The binder covered a mostly helical patch on the delta subunit of ATP synthase from Malacoplasma. Isoleucines gave this surface a greasy middle, and around them lay glutamates, lysines and a few asparagines on loops.

The target sequence: MNLTSQIHEYASALYSIALENDKKFVDDVQDVFLAFKNNNEIISILSSLNLSKNERKKIVGKIFNNEINKLIINFMYLLIDNEFFENIILIIKDFFKIFDEEKQILHVKIYTPFALDENQLSKILELIKIKTKKELVYDIIIDPALIGGIKITYNNNVLDFSIKGKINSLKDKLHNINEGGER

The starting design, a 68-residue minibinder: SAAERLSLFKDSDDPTIRMLVQFILRQLAMPNPDKKIAKNLAQFLIEEKPPEELKEASRLGIRELDAQ

Predicted starting complex, target first:
Amino acid sequence: MNLTSQIHEYASALYSIALENDKKFVDDVQDVFLAFKNNNEIISILSSLNLSKNERKKIVGKIFNNEINKLIINFMYLLIDNEFFENIILIIKDFFKIFDEEKQILHVKIYTPFALDENQLSKILELIKIKTKKELVYDIIIDPALIGGIKITYNNNVLDFSIKGKINSLKDKLHNINEGGER
Amino acid sequence: SAAERLSLFKDSDDPTIRMLVQFILRQLAMPNPDKKIAKNLAQFLIEEKPPEELKEASRLGIRELDAQ
């Protein structure tokens, strides 16, 4: 297994742990990243074969003084045990890259009073992709009680288009909201 | 000064003392040290390493970092 694949395996493992934990876990990983990025000599100390693995584990535990999630401390113990700690920065960078890739997917709900044909759906999705610059996972929900058009939600945001709204004016509205130019 | 006292240990035969003291000395000399890490490692020396002179130098280092 090459170095890049090993780094990705560790980063993926840390990401899997993060999914089962709260938002503070990710903040704690960021704190670890900054600590080592700003103090690269500490990476050298924790990778030094002049120090026993037990001594290196005591040092890394003391650096963070019980202020970060113990699962992250245990992850660093694993890197020390496997003599892989020298790659801690690359591992954390790949961890955040995985997070950024997950944020490239936007979950949308499209509420419509009637079924959309394929052409109508494609136009709506394309306009959302242009505005958000994200790949979409979408659900279509037919709501006959809707009066005046299509409602699009993502997260807690709502786009609502009245009956008087037209497909061609939808593109204009989203383009004007899009900061693609300071004009 | 803490830097003068810690310098007596920068070439210690104990590689942990040597490497941590060198790191702390570098932090004390910087205009923008990482005070938290430097203090925690100085505290490690106080708790884990026997020379009393090193413990006193490390306590002084913590006080000087706090005063910045």
């Amino acid at each position: 297994m090459n170095l890049t694949s090993q780094i990705h395996e560790y980063a993926s493992a840390l990401y899997s742990i993060a999914l089962e934990n709260d938002k503070k876990f990710v903040d704690d990983v960021q704190d670890v990243f900054l600590a080592f990025k700003n103090n690269n000599e500490i990476i050298s100390i924790l990778s030094s074969l002049n120090l026993s693995k037990n001594e290196r584990k005591k040092i890394v535990g003391k650096i963070f003084n019980n202020e970060i999630n113990k699962l992250i401390i245990n992850f660093m113990y694993l890197l020390i045990d496997n003599e892989f700690f020298e790659n801690i920065i690359l591992i954390i960078k790949d961890f955040f890259k995985i997070f950024d890739e997950e944020k490239q997917i936007l979950h949308v709900k499209i509420y419509t009073p009637f079924a959309l044909d394929e052409n109508q759906l494609s136009k709506i999705l394309e306009l959302i992709k242009i505005k958000t610059k994200k790949e979409l996972v979408y659900d279509i929900i037919i709501d006959p009680a809707l009066i005046g058009g299509i409602k699009i939600t993502y997260n807690n945001n709502v786009l609502d288009f009245s009956i008087k709204g037209k497909i061609n004016s939808l593109k204009d509205k989203l383009h004007n909201i899009n900061e693609g130019g300071e004009r | 000064s803490a830097a003068e006292r810690l310098s007596l240990f920068k070439d210690s035969d104990d590689p942990t003392i040597r490497m941590l003291v060198q790191f702390i000395l570098r932090q004390l000399a910087m205009p923008n040290p990482d005070k938290k890490i430097a203090k925690n490692l100085a505290q490690f020396l106080i708790e884990e390493k026997p020379p009393e002179e090193l413990k006193e130098a490390s306590r002084l280092g913590i006080r000087e970092l706090d005063a910045q």

All structures and binding outcomes here came from computation, and none was measured.

The binder used its second and third helices to cover the target's I42, I45, I59 and I63, with salt bridges to the target's E41, E55, K58, K62 and E67 around the edge. Each variant was built from the best design so far, called the reference, and compared with it.

The first variant, R26Q/L41F, was predicted to hold the target far more weakly. On helix 2, the binder's R26 had formed a salt bridge with the target's E41, while L41 on helix 3 had rested against the target's I63. Glutamine removed the charge, and phenylalanine may have been too bulky for the leucine's place. The variant could not be placed reliably on the target, and either substitution could have been responsible.

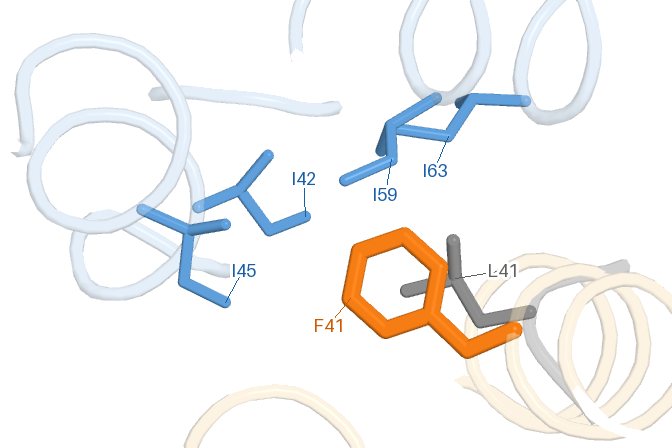
L41F near the target's I42, I45, I59 and I63, with the old side chain in gray, the new one in orange and target residues in blue. Dashes in these pictures mark polar contacts in a single prediction; some don't hold up in repeat predictions, and the text doesn't count them.

The model suggested that M19Q/E47D left affinity about where it was. On helix 2, M19 had lain against the target's I45 and S48; glutamine kept the I45 contact and hydrogen-bonded to S48. On helix 3, aspartate preserved the salt bridge from position 47 to the target's K62 despite its shorter reach. The binder's T16 and L20 also picked up contacts with the target's L51 and I59, respectively. With no clear gain, the starting design remained the reference.

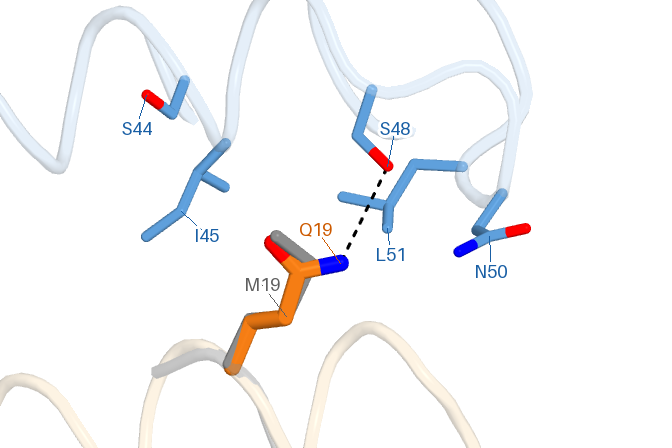
M19Q beside the target's I45, S48 and L51.

Where L41A/K49R was made, predicted affinity fell steeply, and no dependable binding position emerged. Alanine removed most of the side chain that had touched the target's I63, possibly leaving a hollow. Arginine kept the charge with which the binder's loop residue K49 had paired with the target's E55. That made the alanine the likelier culprit, although the two were not tested apart.

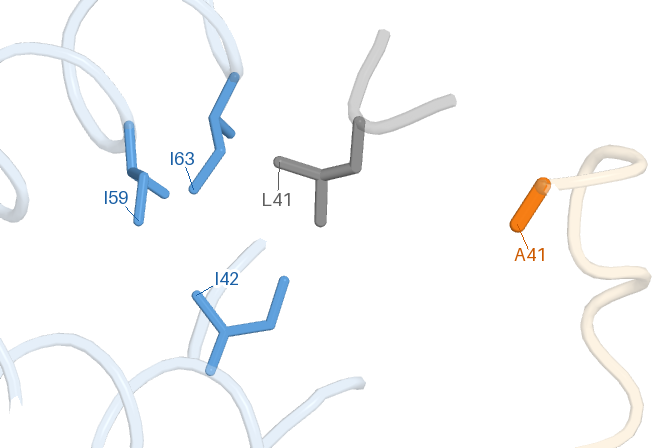
L41A overlaid on the earlier design's pose, near the target's I42, I59 and I63.

Next to the reference, D34V/I37S was expected to bind far worse. The binder's D34, in a loop, had hydrogen-bonded to the target's N39, which a valine side chain cannot do. Its I37, on helix 3, had nestled among the target's A35, I42 and I63, a hydrophobic spot that seemed ill suited to a small, polar serine. With both changed, the modelled complex became uncertain.

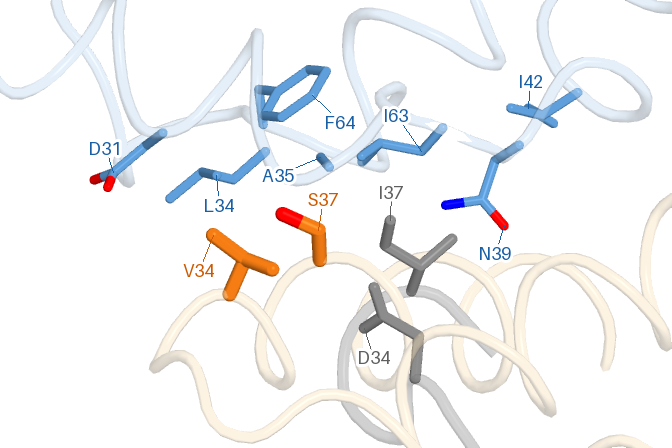
D34V and I37S with the target's A35, N39, I42 and I63.

When R18L was introduced, predicted binding improved. R18, on helix 2, had only grazed the target's N50, and leucine made no consistent contact with the target. The one new feature was the binder's D14 sitting near the target's E55, a pairing of like charges that would hardly help. The contacts therefore did not explain the gain. R18L was carried forward in the new reference.

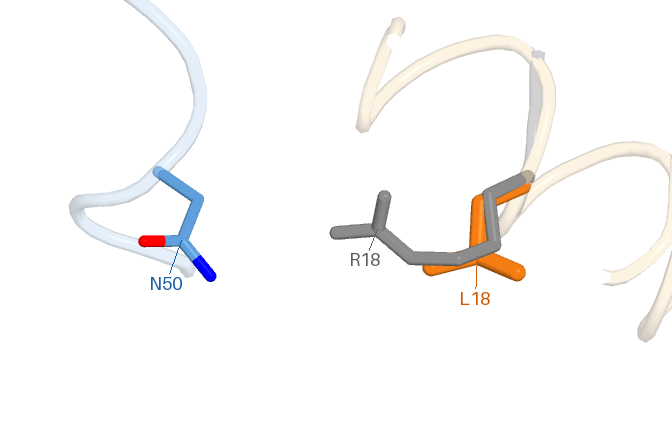
R18L near the target's N50.

With F23K, the target was predicted to be held far more weakly, and the binder had no trustworthy placement. The ring of F23, on helix 2, had lain across the target's N39, E41 and I42. Lysine might have seemed a partner for E41, but this single substitution suggested that a broad, nonpolar face against I42 mattered more than an added charge.

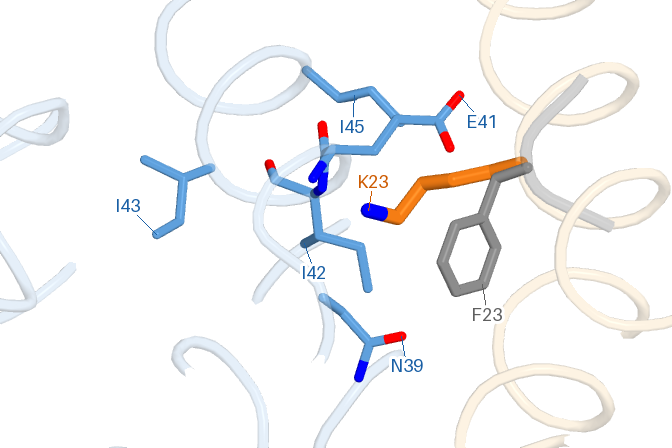
F23K overlaid on the earlier design's pose, beside the target's N39, E41 and I42.

The model suggested that E48K left affinity far lower than before. E48, on helix 3, had formed a salt bridge with the target's K58. Reversing its charge probably turned that attraction into repulsion, though the predicted complex was too uncertain to show new contacts.

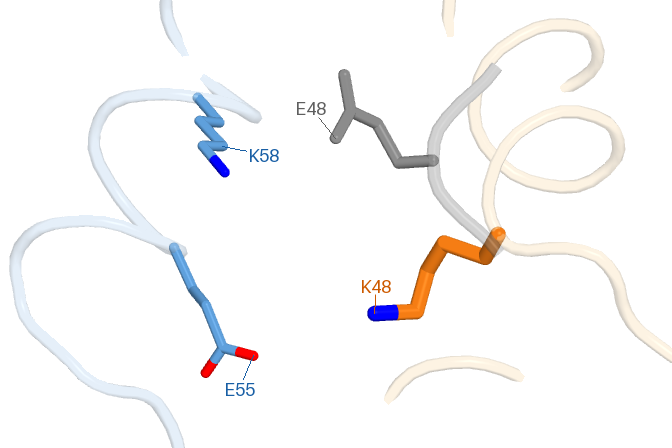
E48K with the target's E55 and K58.

Where M19E/F44Y was made, computed affinity climbed. On helix 3, F44 had pressed against the target's K58, I59 and K62. Tyrosine kept all of that and also reached the target's E55, adding a hydrogen bond through its hydroxyl. Glutamate at binder position 19 still touched the target's I45 but lost S48. The new hydrogen bond was a plausible source of the gain, although neither substitution was tested alone. Both joined R18L in the reference.

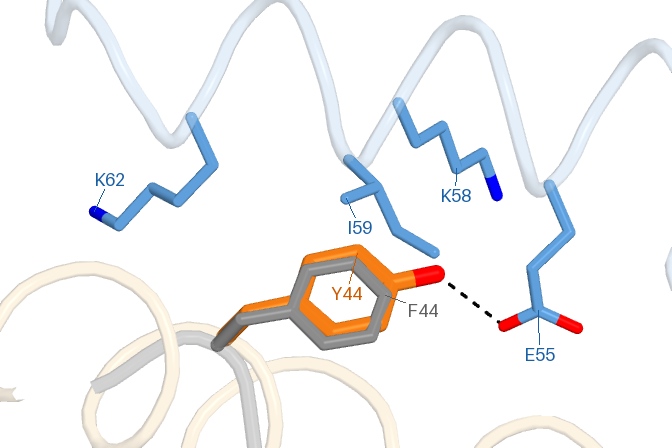
F44Y among the target's E55, K58, I59 and K62.

Compared with this reference, E19T/N40F was predicted to bind far worse, with no reliable docked structure. The binder's N40, on helix 3, had hydrogen-bonded to the backbone of the target's I63, and phenylalanine offered bulk with no equivalent donor. Threonine at position 19 may also have been too short to reach the target's I45, or less comfortable in a helix.

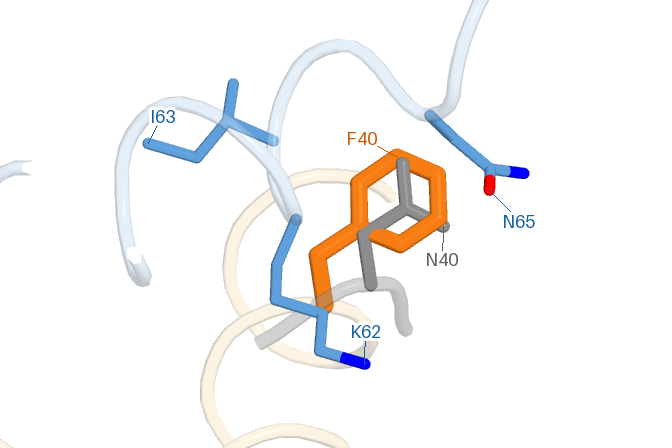
N40F near the target's K62, I63 and N65.

When Y44H/K49Y was introduced, modelled binding was greatly weakened. The smaller histidine touched only the target's K62, giving up the tyrosine's contacts with E55, K58 and I59. At binder position 49, a hydrogen bond replaced the salt bridge to the target's E55. The binder's T16 also lost its hydrogen bond to E55, while R26 gained some packing against the target's E41. Taken together, the changes appeared to loosen the network around E55.

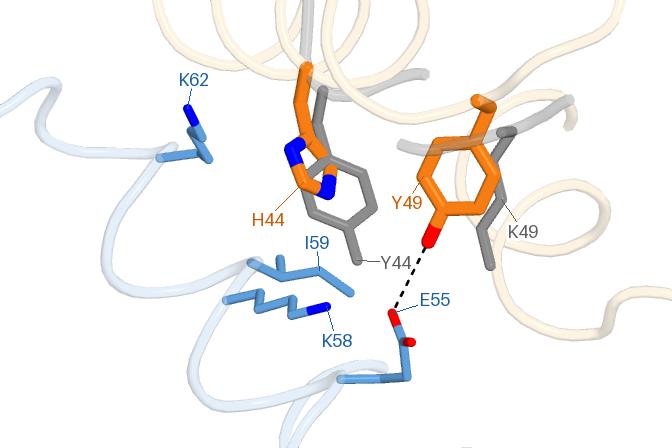
Y44H and K49Y with the target's E55, K58, I59 and K62.

With E48Q, the predicted grip on the target was weaker. Glutamine is close to glutamate in size but neutral, and it made no lasting contact in place of the salt bridge to the target's K58. The binder's K49 lost its bridge to the target's E55 as well. A new hydrogen bond from the binder's Q27 to the target's N39, and D14 moving away from E55, apparently did not compensate. Removing the charge cost less than reversing it had, consistent with position 48 needing an acid.

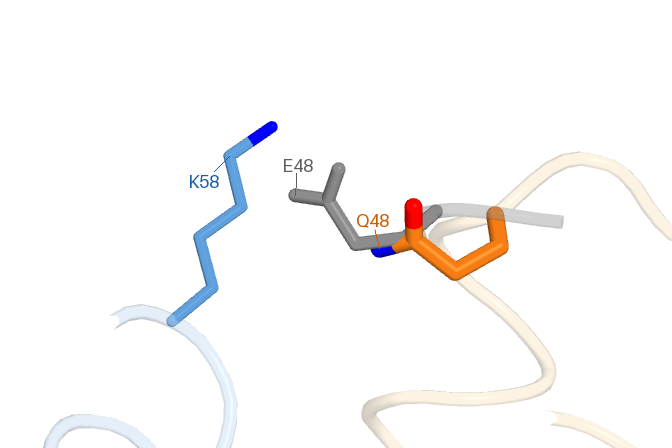
E48Q beside the target's K58.

The model suggested that R26A/K36Y lowered affinity drastically. Both substitutions removed positive charges at the rim: the binder's R26 had paired with the target's E41, and K36, on helix 3, with the target's E67. Neither alanine nor tyrosine can make a salt bridge. The binder could no longer be positioned with confidence, and the share of each loss remained unknown.

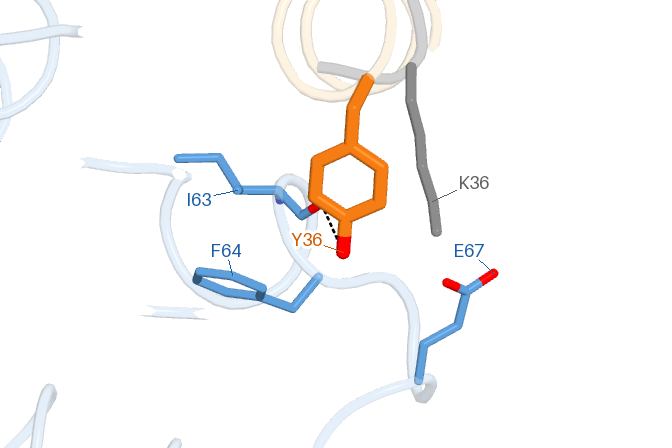
K36Y near the target's I63, F64 and E67.

Where F23Y/K36R was made, predicted affinity dropped sharply. Tyrosine stayed against the target's E41 and I42 and hydrogen-bonded to N39, but arginine only brushed the target's A35, F64 and E67, losing the lysine's salt bridge. Elsewhere, the binder's R26 gained packing against E41, and its D14 moved away from the target's E55. The lost bridge could have been costly, or the hydroxyl may have fitted poorly despite its hydrogen bond. Even conservative substitutions were not necessarily safe.

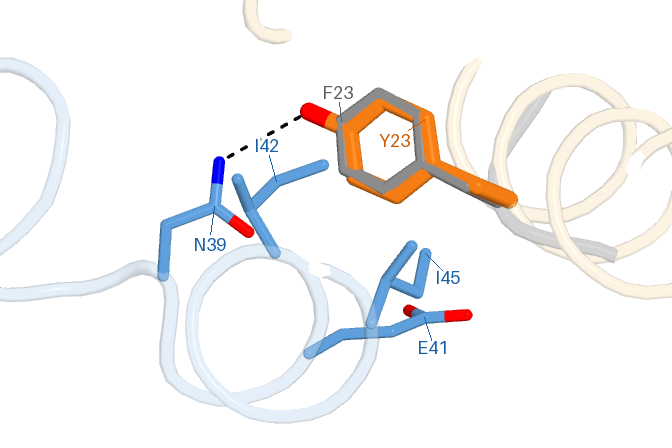
F23Y beside the target's N39, E41, I42 and I45.

Next to the reference, I37K/K49Y was expected to bind far worse, and its position on the target was unresolved. Lysine at binder position 37 brought a charge to the hydrophobic spot formed by the target's A35, I42 and I63, where shedding water would probably be expensive. Tyrosine at position 49 again removed the charge facing the target's E55, so the loss could not be pinned on either alone.

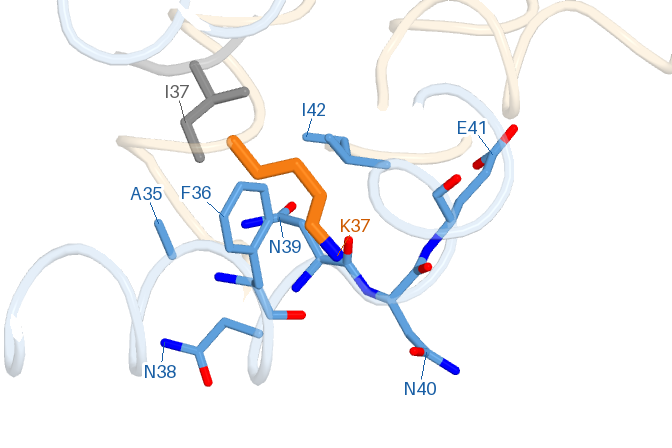
I37K overlaid on the earlier design's pose, near the target's A35, N39 and I42.

When E47R was introduced, predicted binding was severely weakened, leaving no credible arrangement of the complex. The binder's E47 had paired with the target's K62, and arginine presumably repelled that lysine. Aspartate had kept the bridge in an earlier variant, suggesting that the sign of the charge mattered more here than side-chain length.

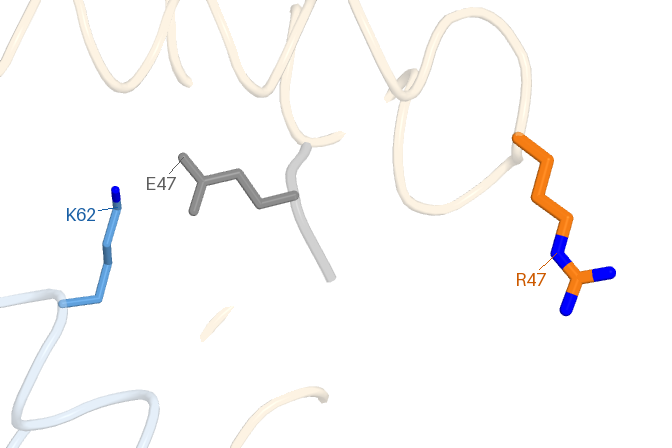
E47R overlaid on the earlier design's pose, beside the target's K62.

The best design overall carried R18L/M19E/F44Y. It had a confidently modelled interface and was predicted to bind far better than the starting design.

Its sequence: SAAERLSLFKDSDDPTILELVQFILRQLAMPNPDKKIAKNLAQYLIEEKPPEELKEASRLGIRELDAQ

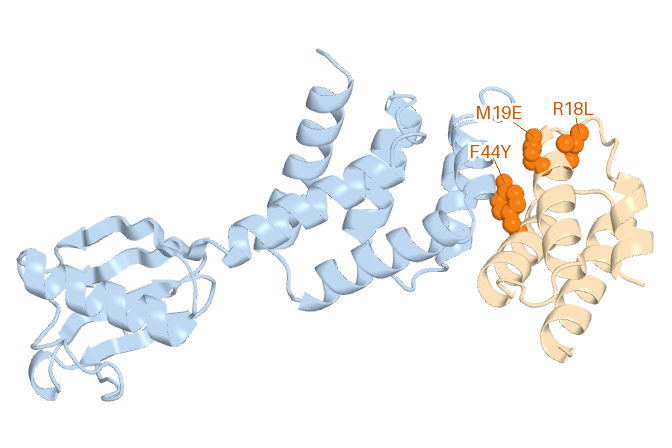
The final complex, with the target in pale blue, the binder in pale orange and the side chains that differ from the start as orange spheres.

For this target, the predictions favored a hydrophobic center on the binder: F23 against the target's I42, and I37 and L41 against its I63. They favored tyrosine at binder position 44, covering the target's K58, I59 and K62 while hydrogen-bonding to E55. Position 19 accepted methionine, glutamine or glutamate beside the target's I45, and leucine was preferred to arginine at 18 for reasons the contacts did not reveal.

Around that center, the predictions favored complementary charges, most clearly acids at binder positions 47 and 48 facing the target's K62 and K58. The best design also kept R26, K36 and K49 opposite the target's E41, E67 and E55, and the hydrogen bonds from D34 and N40, though these positions were only ever changed in pairs with others. The changes to avoid, by these predictions, were charged or small side chains in the hydrophobic center, the loss of established salt bridges, and above all positive charges facing the target's lysines.